Designing a minibinder against a TY-Chap domain

The target is the TY-Chap N-terminal domain-containing protein from Actinomadura sp. WAC 06369.

Target sequence: MIVLWWAGSEMEWEEFSDGLALELPDLAAGTYVVISEPGSAGEGRYIQFVQEQDKLTVEVVANCFLASDKRASVEGEQAIRAAGWSRRQGSEAGNWFSMLSWPAYSEDYQRLAEMVVVALCDGYGIEDVGTWRYKAWDESRGGRDVELTRLGLAAC

Starting binder: DEEEEWEELEEIIFSVLDFLKEKGLSEELIEAIKFFKKFISNSDTLNERMKSIFIYELNSFASEN

A model of the two together, with the target as the first chain:
């Protein structure tokens, strides 16, 4: 029996990657973004960004902060590392880290968004990011909420 | 002042985390971060803006040089 589920029951990884690549270049300095798994009361998997004056810093949660059922497999961790994520030297208590000098070219943001997809999809085995939520705010403007409508995710 | 009380608590929390990091107590540091994230997330008195930045800072703590 051929299972035909075509287009539209889940957010596609390409759709998420494209939306992220469009939103990241427009973050003002002082903007924070957290994209997180729902229903975990602060214990779930997440990705976070901060746009500083001269760089965009990106982190993906590492296994040391996660319950065993949410951890990446050994193969998953290898995929995250192969995609270009690094752990800070000498730190086993840190997240996966990457940084992009700002300003950057459009293709740099596309590559970073693809690295994020590899971390979630191949690293953590997440099948549908569409249920994840984001929160974004600008500390240079008193913590004013920032809307990232092109992500295709609900805000929280 | 509620915001001032949370700022004082923030200083205490990060002083404890700094101490654990400086002493190389990695397992204790990880557990402390996880505990404080839960404590902040479950607060009835901290406004959502302060929760957000506090959680972000806790998430990043161990990764900073």

All structures and outcomes here are computed predictions, and none has been measured in the laboratory.

Q: Trial 1 makes K34R/Y56W in the starting binder. Lys34 rests against the target's Phe65, and Tyr56 against its Tyr32, Gln48, Phe49, Val50 and Trp137. What follows?

A: A large predicted loss, so the starting design remains the incumbent, the best so far. Trp56 reaches the target's Val34 but loses Phe49. Arg34 forms a salt bridge with the target's Glu43 but also approaches its positive Arg71. An oversized ring or charge repulsion could be responsible.

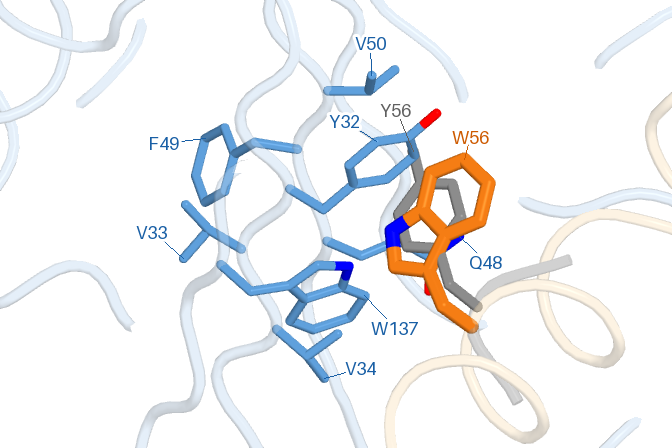
Y56W is shown near the target's Tyr32, Phe49 and Trp137, with the old side chain gray, the new one orange and target residues blue. Here and below, any dashes link polar atoms that lie close in one sampled model; a bond that most other predictions lack is treated as absent in the text.

Q: Trial 2 is Y56F/S63N. Tyr56 lies on the target's strands around Gln48, and Ser63, further along the binder's third helix, hydrogen-bonds to the backbone of the target's Asn95. How does the pair fare?

A: The modelled interaction gets stronger, and this becomes the incumbent. Phe56 keeps the tyrosine's contacts, adds the target's Val34 and makes a backbone hydrogen bond to its Gln48. Asn63 retains the Asn95 bond and also meets the target's Glu59, Arg88 and Gly94. A plain ring may suit the largely nonpolar patch, though either substitution could explain the gain.

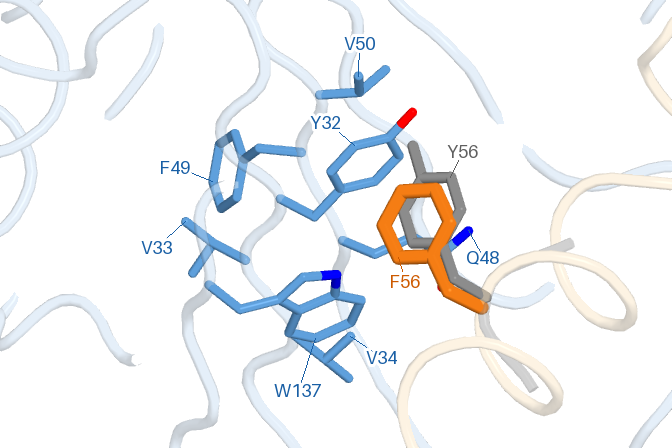
Y56F is shown with the target's Tyr32, Val34, Gln48, Phe49, Val50 and Trp137.

Q: Trial 3 tries I53K/S60R, both in the third helix. Ile53 touches the target's Trp137 and Glu139, while Ser60 hydrogen-bonds to its Gln48 and Glu59. What is the effect?

A: The predicted effect is positive, and both substitutions join the incumbent. Lys53 keeps the old contacts and adds the target's Tyr32. Arg60 gives up the hydrogen bonds and only grazes the surface, including the target's Glu52 and Glu59. Positive charge near these glutamates is a plausible benefit.

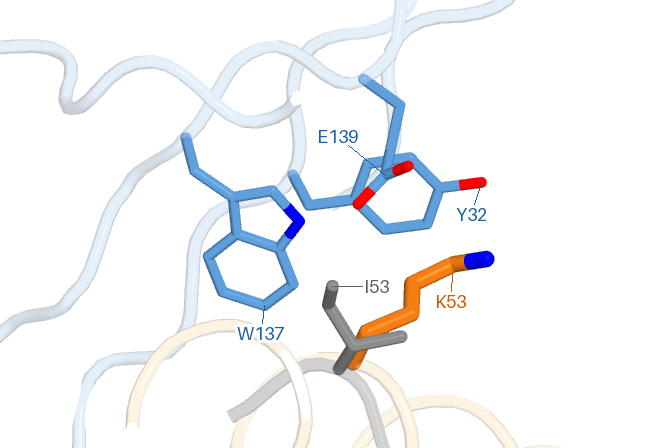
I53K is shown with the target's Tyr32, Trp137 and Glu139.

Q: In trial 4, K38P/N59K, Lys38 starts out paired with the target's Glu43. Asn59 hydrogen-bonds to the target's Tyr46 and Gln48, and through its backbone to Asn95. What happens?

A: The variant is predicted to bind far more weakly and is dropped. The model cannot place it reliably, so its contacts are unknown. Proline may disrupt the binder's second helix, and lysine probably cannot reproduce the asparagine's bonds.

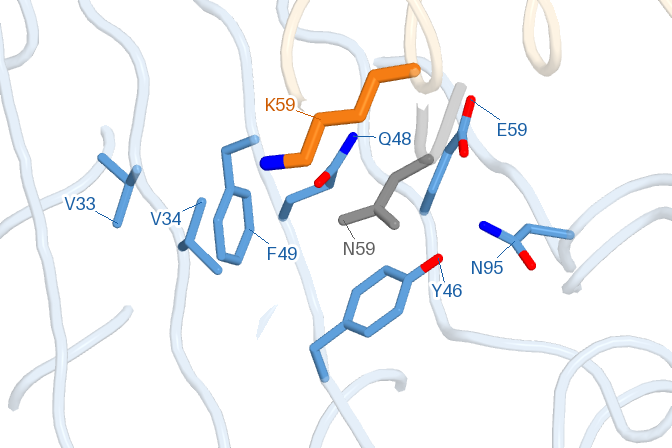
N59K is laid onto the earlier design's pose, near the target's Tyr46, Gln48 and Asn95.

Q: What about R49S/N63E, in trial 5? Arg49 forms a salt bridge with the target's Glu139 and touches its Gly143. Asn63 hydrogen-bonds to the target's Glu59 and Asn95 backbone.

A: The incumbent stays, as the predicted loss is large. Ser49 merely brushes the target's Lys135. Glu63 gains a salt bridge with the target's Arg88 but loses the bond to Glu59. Both substitutions make the binder more negative near target glutamates, which may outweigh the new pairing.

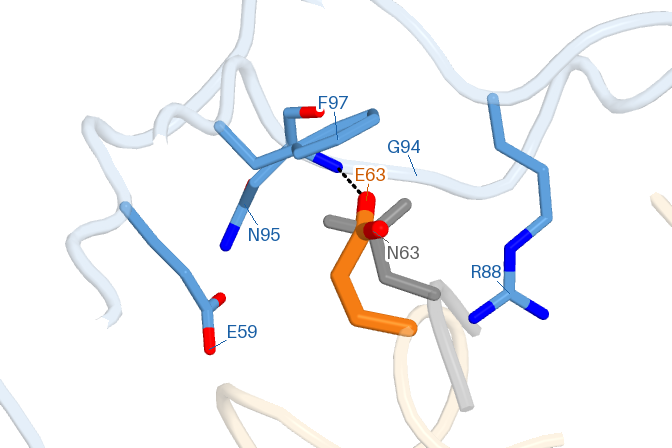
N63E is shown with the target's Glu59, Arg88, Gly94 and Asn95.

Q: Trial 6 makes K38R/N59T. Lys38 pairs with the target's Glu43, and Asn59 bonds to its Tyr46, Gln48 and Asn95. How does the design respond?

A: The modelled interaction gets much weaker, and the variant is discarded. Arg38 preserves the salt bridge, whereas Thr59 touches the target's Tyr46 and Gln48 without any of the old hydrogen bonds. The binder's Lys37 also loses its bond to the target's Gly42 backbone. Losing the asparagine's network is the likelier cause, consistent with trial 4.

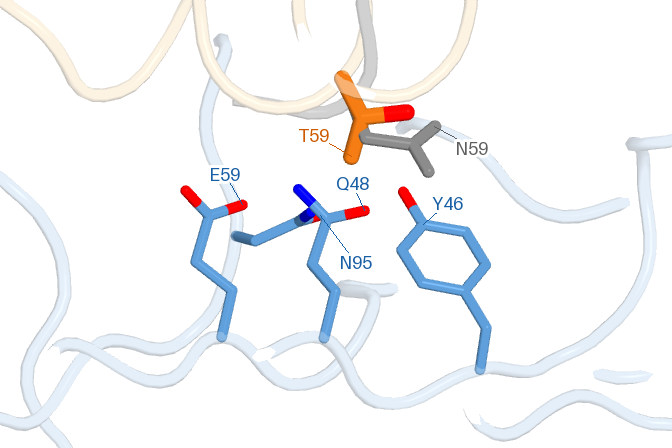
N59T is shown with the target's Tyr46, Gln48, Glu59 and Asn95.

Q: Trial 7 is I30Y/F56I. Ile30, in the second helix, sits against the target's Cys64, Phe65 and Ala93, while Phe56 covers the patch around its Val50. What results?

A: A predicted loss, leaving the incumbent in place. Tyr30 keeps only the target's Ala93, and Ile56 loses its Phe49 and Val50. The binder's Ile33 and Lys38 also lose their partners. Tyrosine may be too bulky for its site, and isoleucine too short to replace the ring.

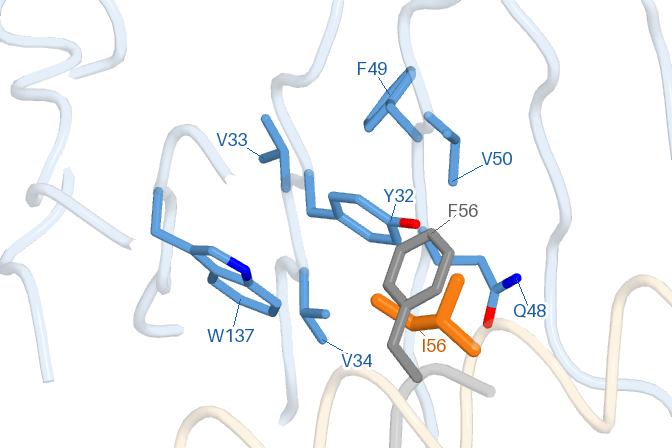
F56I is shown with the target's Tyr32, Val34, Phe49, Val50 and Trp137.

Q: Trial 8 introduces I33L/R60E. Ile33 contacts the target's Phe65, and Arg60 skims its Tyr32, Gln48, Val50, Glu52 and Glu59. Which way does the prediction move?

A: The predicted effect is strongly negative, and neither substitution is kept. Leu33 still meets the target's Phe65, but Glu60 sits close to its like-charged Glu59, and the binder's Asn59 loses its backbone bond to the target's Asn95. Repulsion is the likely explanation.

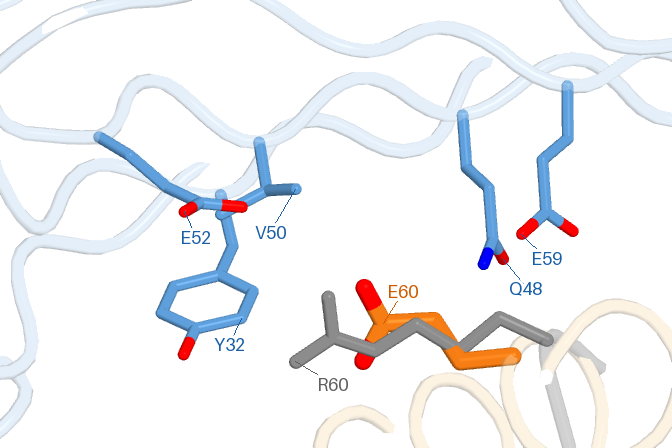
R60E is shown with the target's Gln48, Glu52 and Glu59.

Q: In trial 9, L29I/K53E, Leu29 has only a glancing contact with the target's Ala93, and Lys53 lies along its Tyr32, Trp137 and Glu139. What is the outcome?

A: This variant is predicted to bind more weakly and is set aside. Ile29 has no stable partner. Glu53 keeps the target's Trp137 but loses Tyr32 and brings negative charge beside Glu139, which probably matters more.

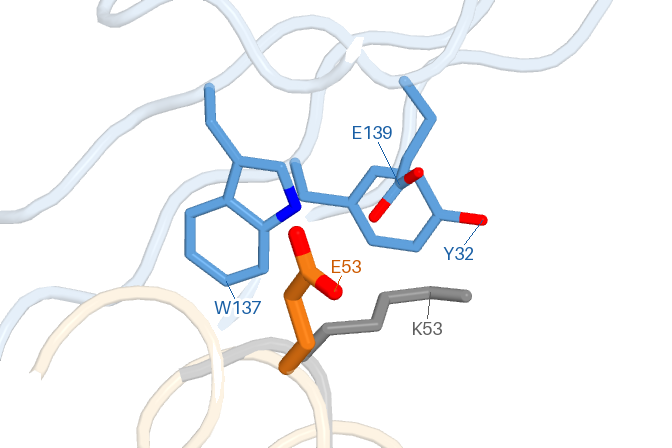
K53E is shown with the target's Tyr32, Trp137 and Glu139.

Q: Trial 10 tries S26T/S41A in the second helix. Ser26 grazes the target's Ala93, and Ser41 touches the target's Ala41. What do these do?

A: The prediction is about level, so the incumbent stands. Thr26 settles against the target's Glu92 and Ala93, and the binder's new Ala41 keeps the serine's contact. These small contacts seem to add little.

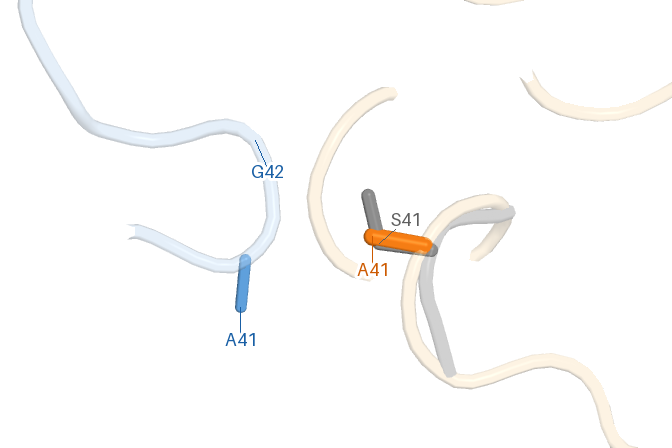
The binder's S41A is shown with the target's Ala41 and Gly42.

Q: Trial 11 makes A62P/E64K near the binder's C-terminus. Ala62 rests on the target's Ala93, while Glu64 has no lasting contact. How does this pair do?

A: It brings a predicted gain and becomes the incumbent. Pro62 adds contact with the target's Gly94 and a backbone hydrogen bond to its Arg88. Lys64 has no steady partner. Proline may fit the target's loop, or the charge reversal may suit the acidic surface from a distance.

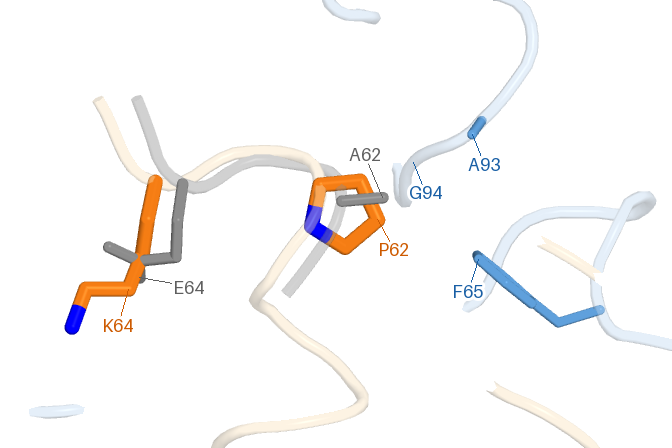
A62P/E64K is shown with the target's Phe65, Ala93 and Gly94.

Q: Trial 12 is E5L/S52A. Glu5, in the first helix, is off the interface, and Ser52 lies against the target's Lys135 and Trp137. What is predicted?

A: Essentially no change, and the incumbent stays. Leu5 makes no stable contact, and Ala52 keeps both of the serine's partners, suggesting that the hydroxyl is dispensable.

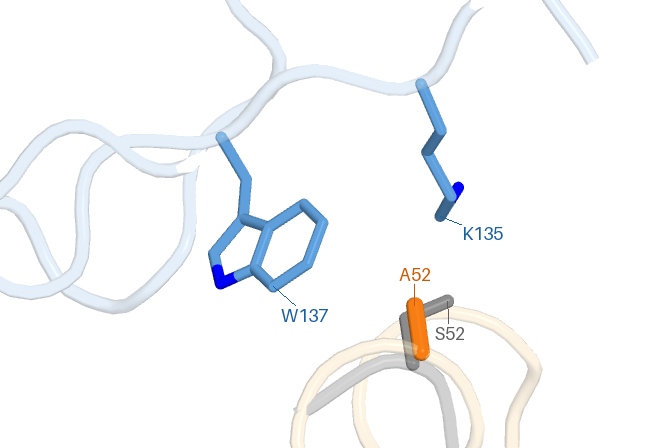
S52A is shown with the target's Lys135 and Trp137.

Q: What does T45G/S52A do in trial 13? Thr45, in a binder loop, has no steady partner, and Ser52 touches the target's Lys135 and Trp137.

A: The predicted effect is neutral, so neither is adopted. Gly45 stays off the interface and Ala52 preserves the packing. The loop appears to tolerate losing this side chain.

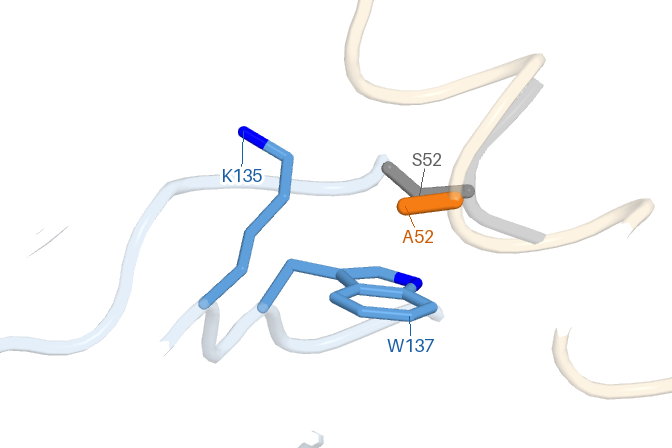
S52A is drawn beside the target's Lys135 and Trp137.

Q: Trial 14 makes E27K/M50L, in the second and third helices. Neither Glu27 nor Met50 consistently touches the target. What follows?

A: The modelled interaction holds roughly steady, as does the incumbent. Neither new residue finds a lasting partner, which suggests that added positive charge does not help everywhere.

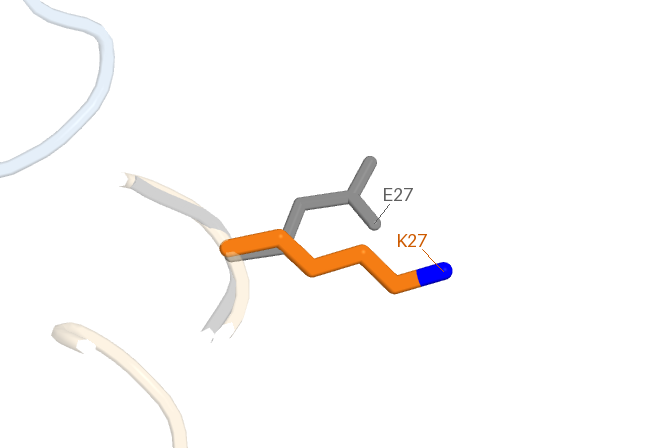
E27K is shown, with no target residue close enough to draw.

Q: Trial 15 combines S41A/S52A. Ser41 now has no stable contact, while Ser52 meets the target's Lys135 and Trp137. What happens?

A: The prediction hardly moves, and the incumbent is retained. The binder's Ala41 just brushes the target's Ala41, and Ala52 packs as serine did. Neither hydroxyl seems important.

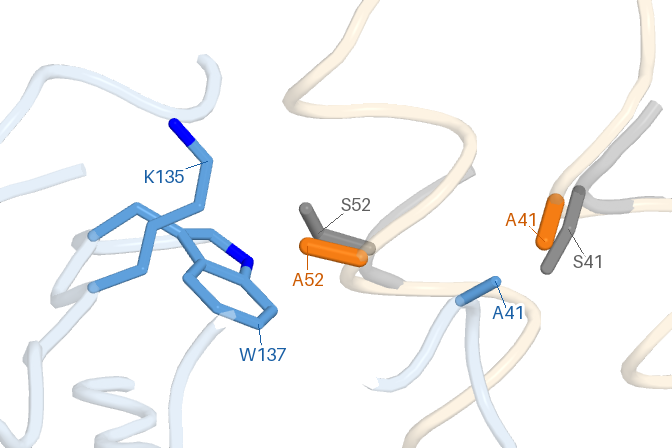
S41A/S52A is shown with the target's Ala41, Lys135 and Trp137.

Q: Trial 16 tries E10Y/S52A. Glu10 is off the interface in the first helix, and Ser52 rests on the target's Lys135 and Trp137. What is the result?

A: There is no clear predicted gain or loss, and the variant is not kept. Tyr10 finds no partner and Ala52 retains its neighbours. The binder's Pro62 loses its bond to the target's Arg88, apparently at little cost.

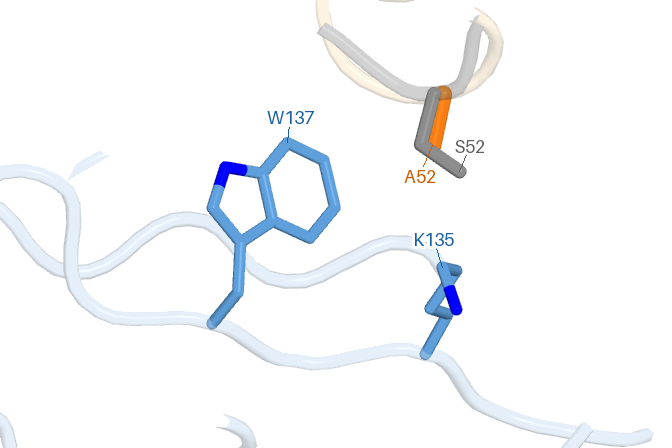
S52A appears next to the target's Lys135 and Trp137.

Q: Trial 17, R60S/N63S, restores two starting residues. In the incumbent, Arg60 forms a salt bridge with the target's Glu52, and Asn63 bonds to its Glu59 and Asn95 backbone. How does it compare?

A: The modelled interaction gets weaker, so the incumbent stays. Ser60 hydrogen-bonds to the target's Gln48 and Glu59, and Ser63 contacts its Arg88 and Phe97, but the salt bridge and the asparagine's bonds are gone. At least one of the longer side chains evidently contributes.

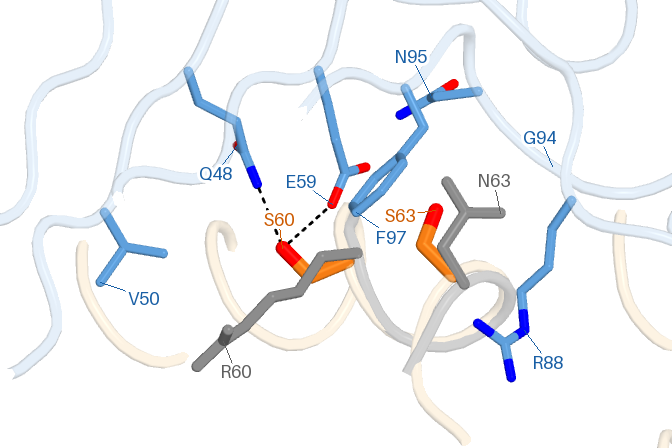
R60S/N63S is shown with the target's Gln48, Glu59, Arg88, Asn95 and Phe97.

Q: Trial 18 is E57D/P62A. Glu57 skims the target's Tyr32, while Pro62 touches its Ala93 and Gly94 and bonds to Arg88. What is the effect?

A: Predicted binding is about the same, and the incumbent remains. Asp57 has no steady contact, and Ala62 keeps only the target's Ala93. The binder's Arg49 and Arg60 lose their salt bridges too, so the contacts do not explain the tie. It hints that Lys64, still present, contributed in trial 11.

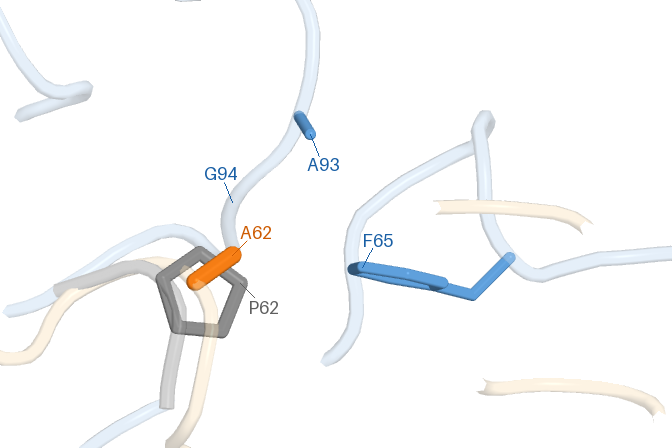
P62A is shown with the target's Phe65, Ala93 and Gly94.

Q: Trial 19 makes I30W/R49H. Ile30 lies against the target's Cys64, Phe65 and Ala93, and Arg49 pairs with its Glu139 and touches Gly143. How does the design fare?

A: The predicted effect is strongly negative, and the variant is dropped. Trp30 keeps the same partners, but the binder's Lys34 loses the target's Phe65. His49 touches the target's Trp137 and trades the Glu139 salt bridge for a hydrogen bond, while the binder's Arg60 loses its own bridge. Extra bulk at 30 or lost charge at 49 could be the cause, echoing trials 7 and 5.

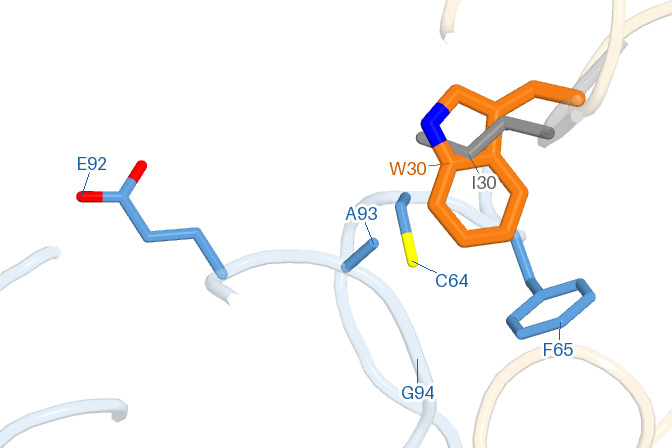
I30W is shown with the target's Cys64, Phe65 and Ala93.

The best design overall comes from trial 11 and carries I53K/Y56F/S60R/A62P/S63N/E64K. It is predicted to bind far more tightly than the start, with a confidently modelled interface.

Final binder: DEEEEWEELEEIIFSVLDFLKEKGLSEELIEAIKFFKKFISNSDTLNERMKSKFIFELNRFPNKN

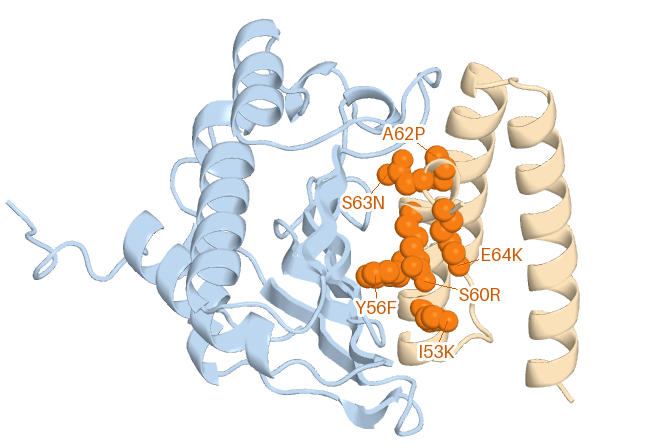
The final complex shows the target in pale blue and the binder in pale orange, with side chains that differ from the start as orange spheres.

Because substitutions came in pairs, each position's role is an inference. The predictions favor an interface carried mainly by the binder's third helix, with phenylalanine at 56 on the target's Tyr32, Val34, Phe49, Val50 and Trp137, and asparagines at 59 and 63 bonding to the target's Tyr46, Gln48, Glu59 and Asn95. They favor positive side chains at binder positions 49 and 53 near the target's Glu139, and at 60 near its Glu52. From the second helix, Ile30, Ile33 and Lys34 pack around the target's Phe65, and Lys38 pairs with its Glu43. Binder positions 41 and 52 accept serine or alanine, and 62 accepts alanine or proline.

The predictions argue against glutamate at binder positions 53, 60 and 63, large aromatics at 30, tryptophan or isoleucine at 56, proline at 38, and replacing Arg49 or Asn59.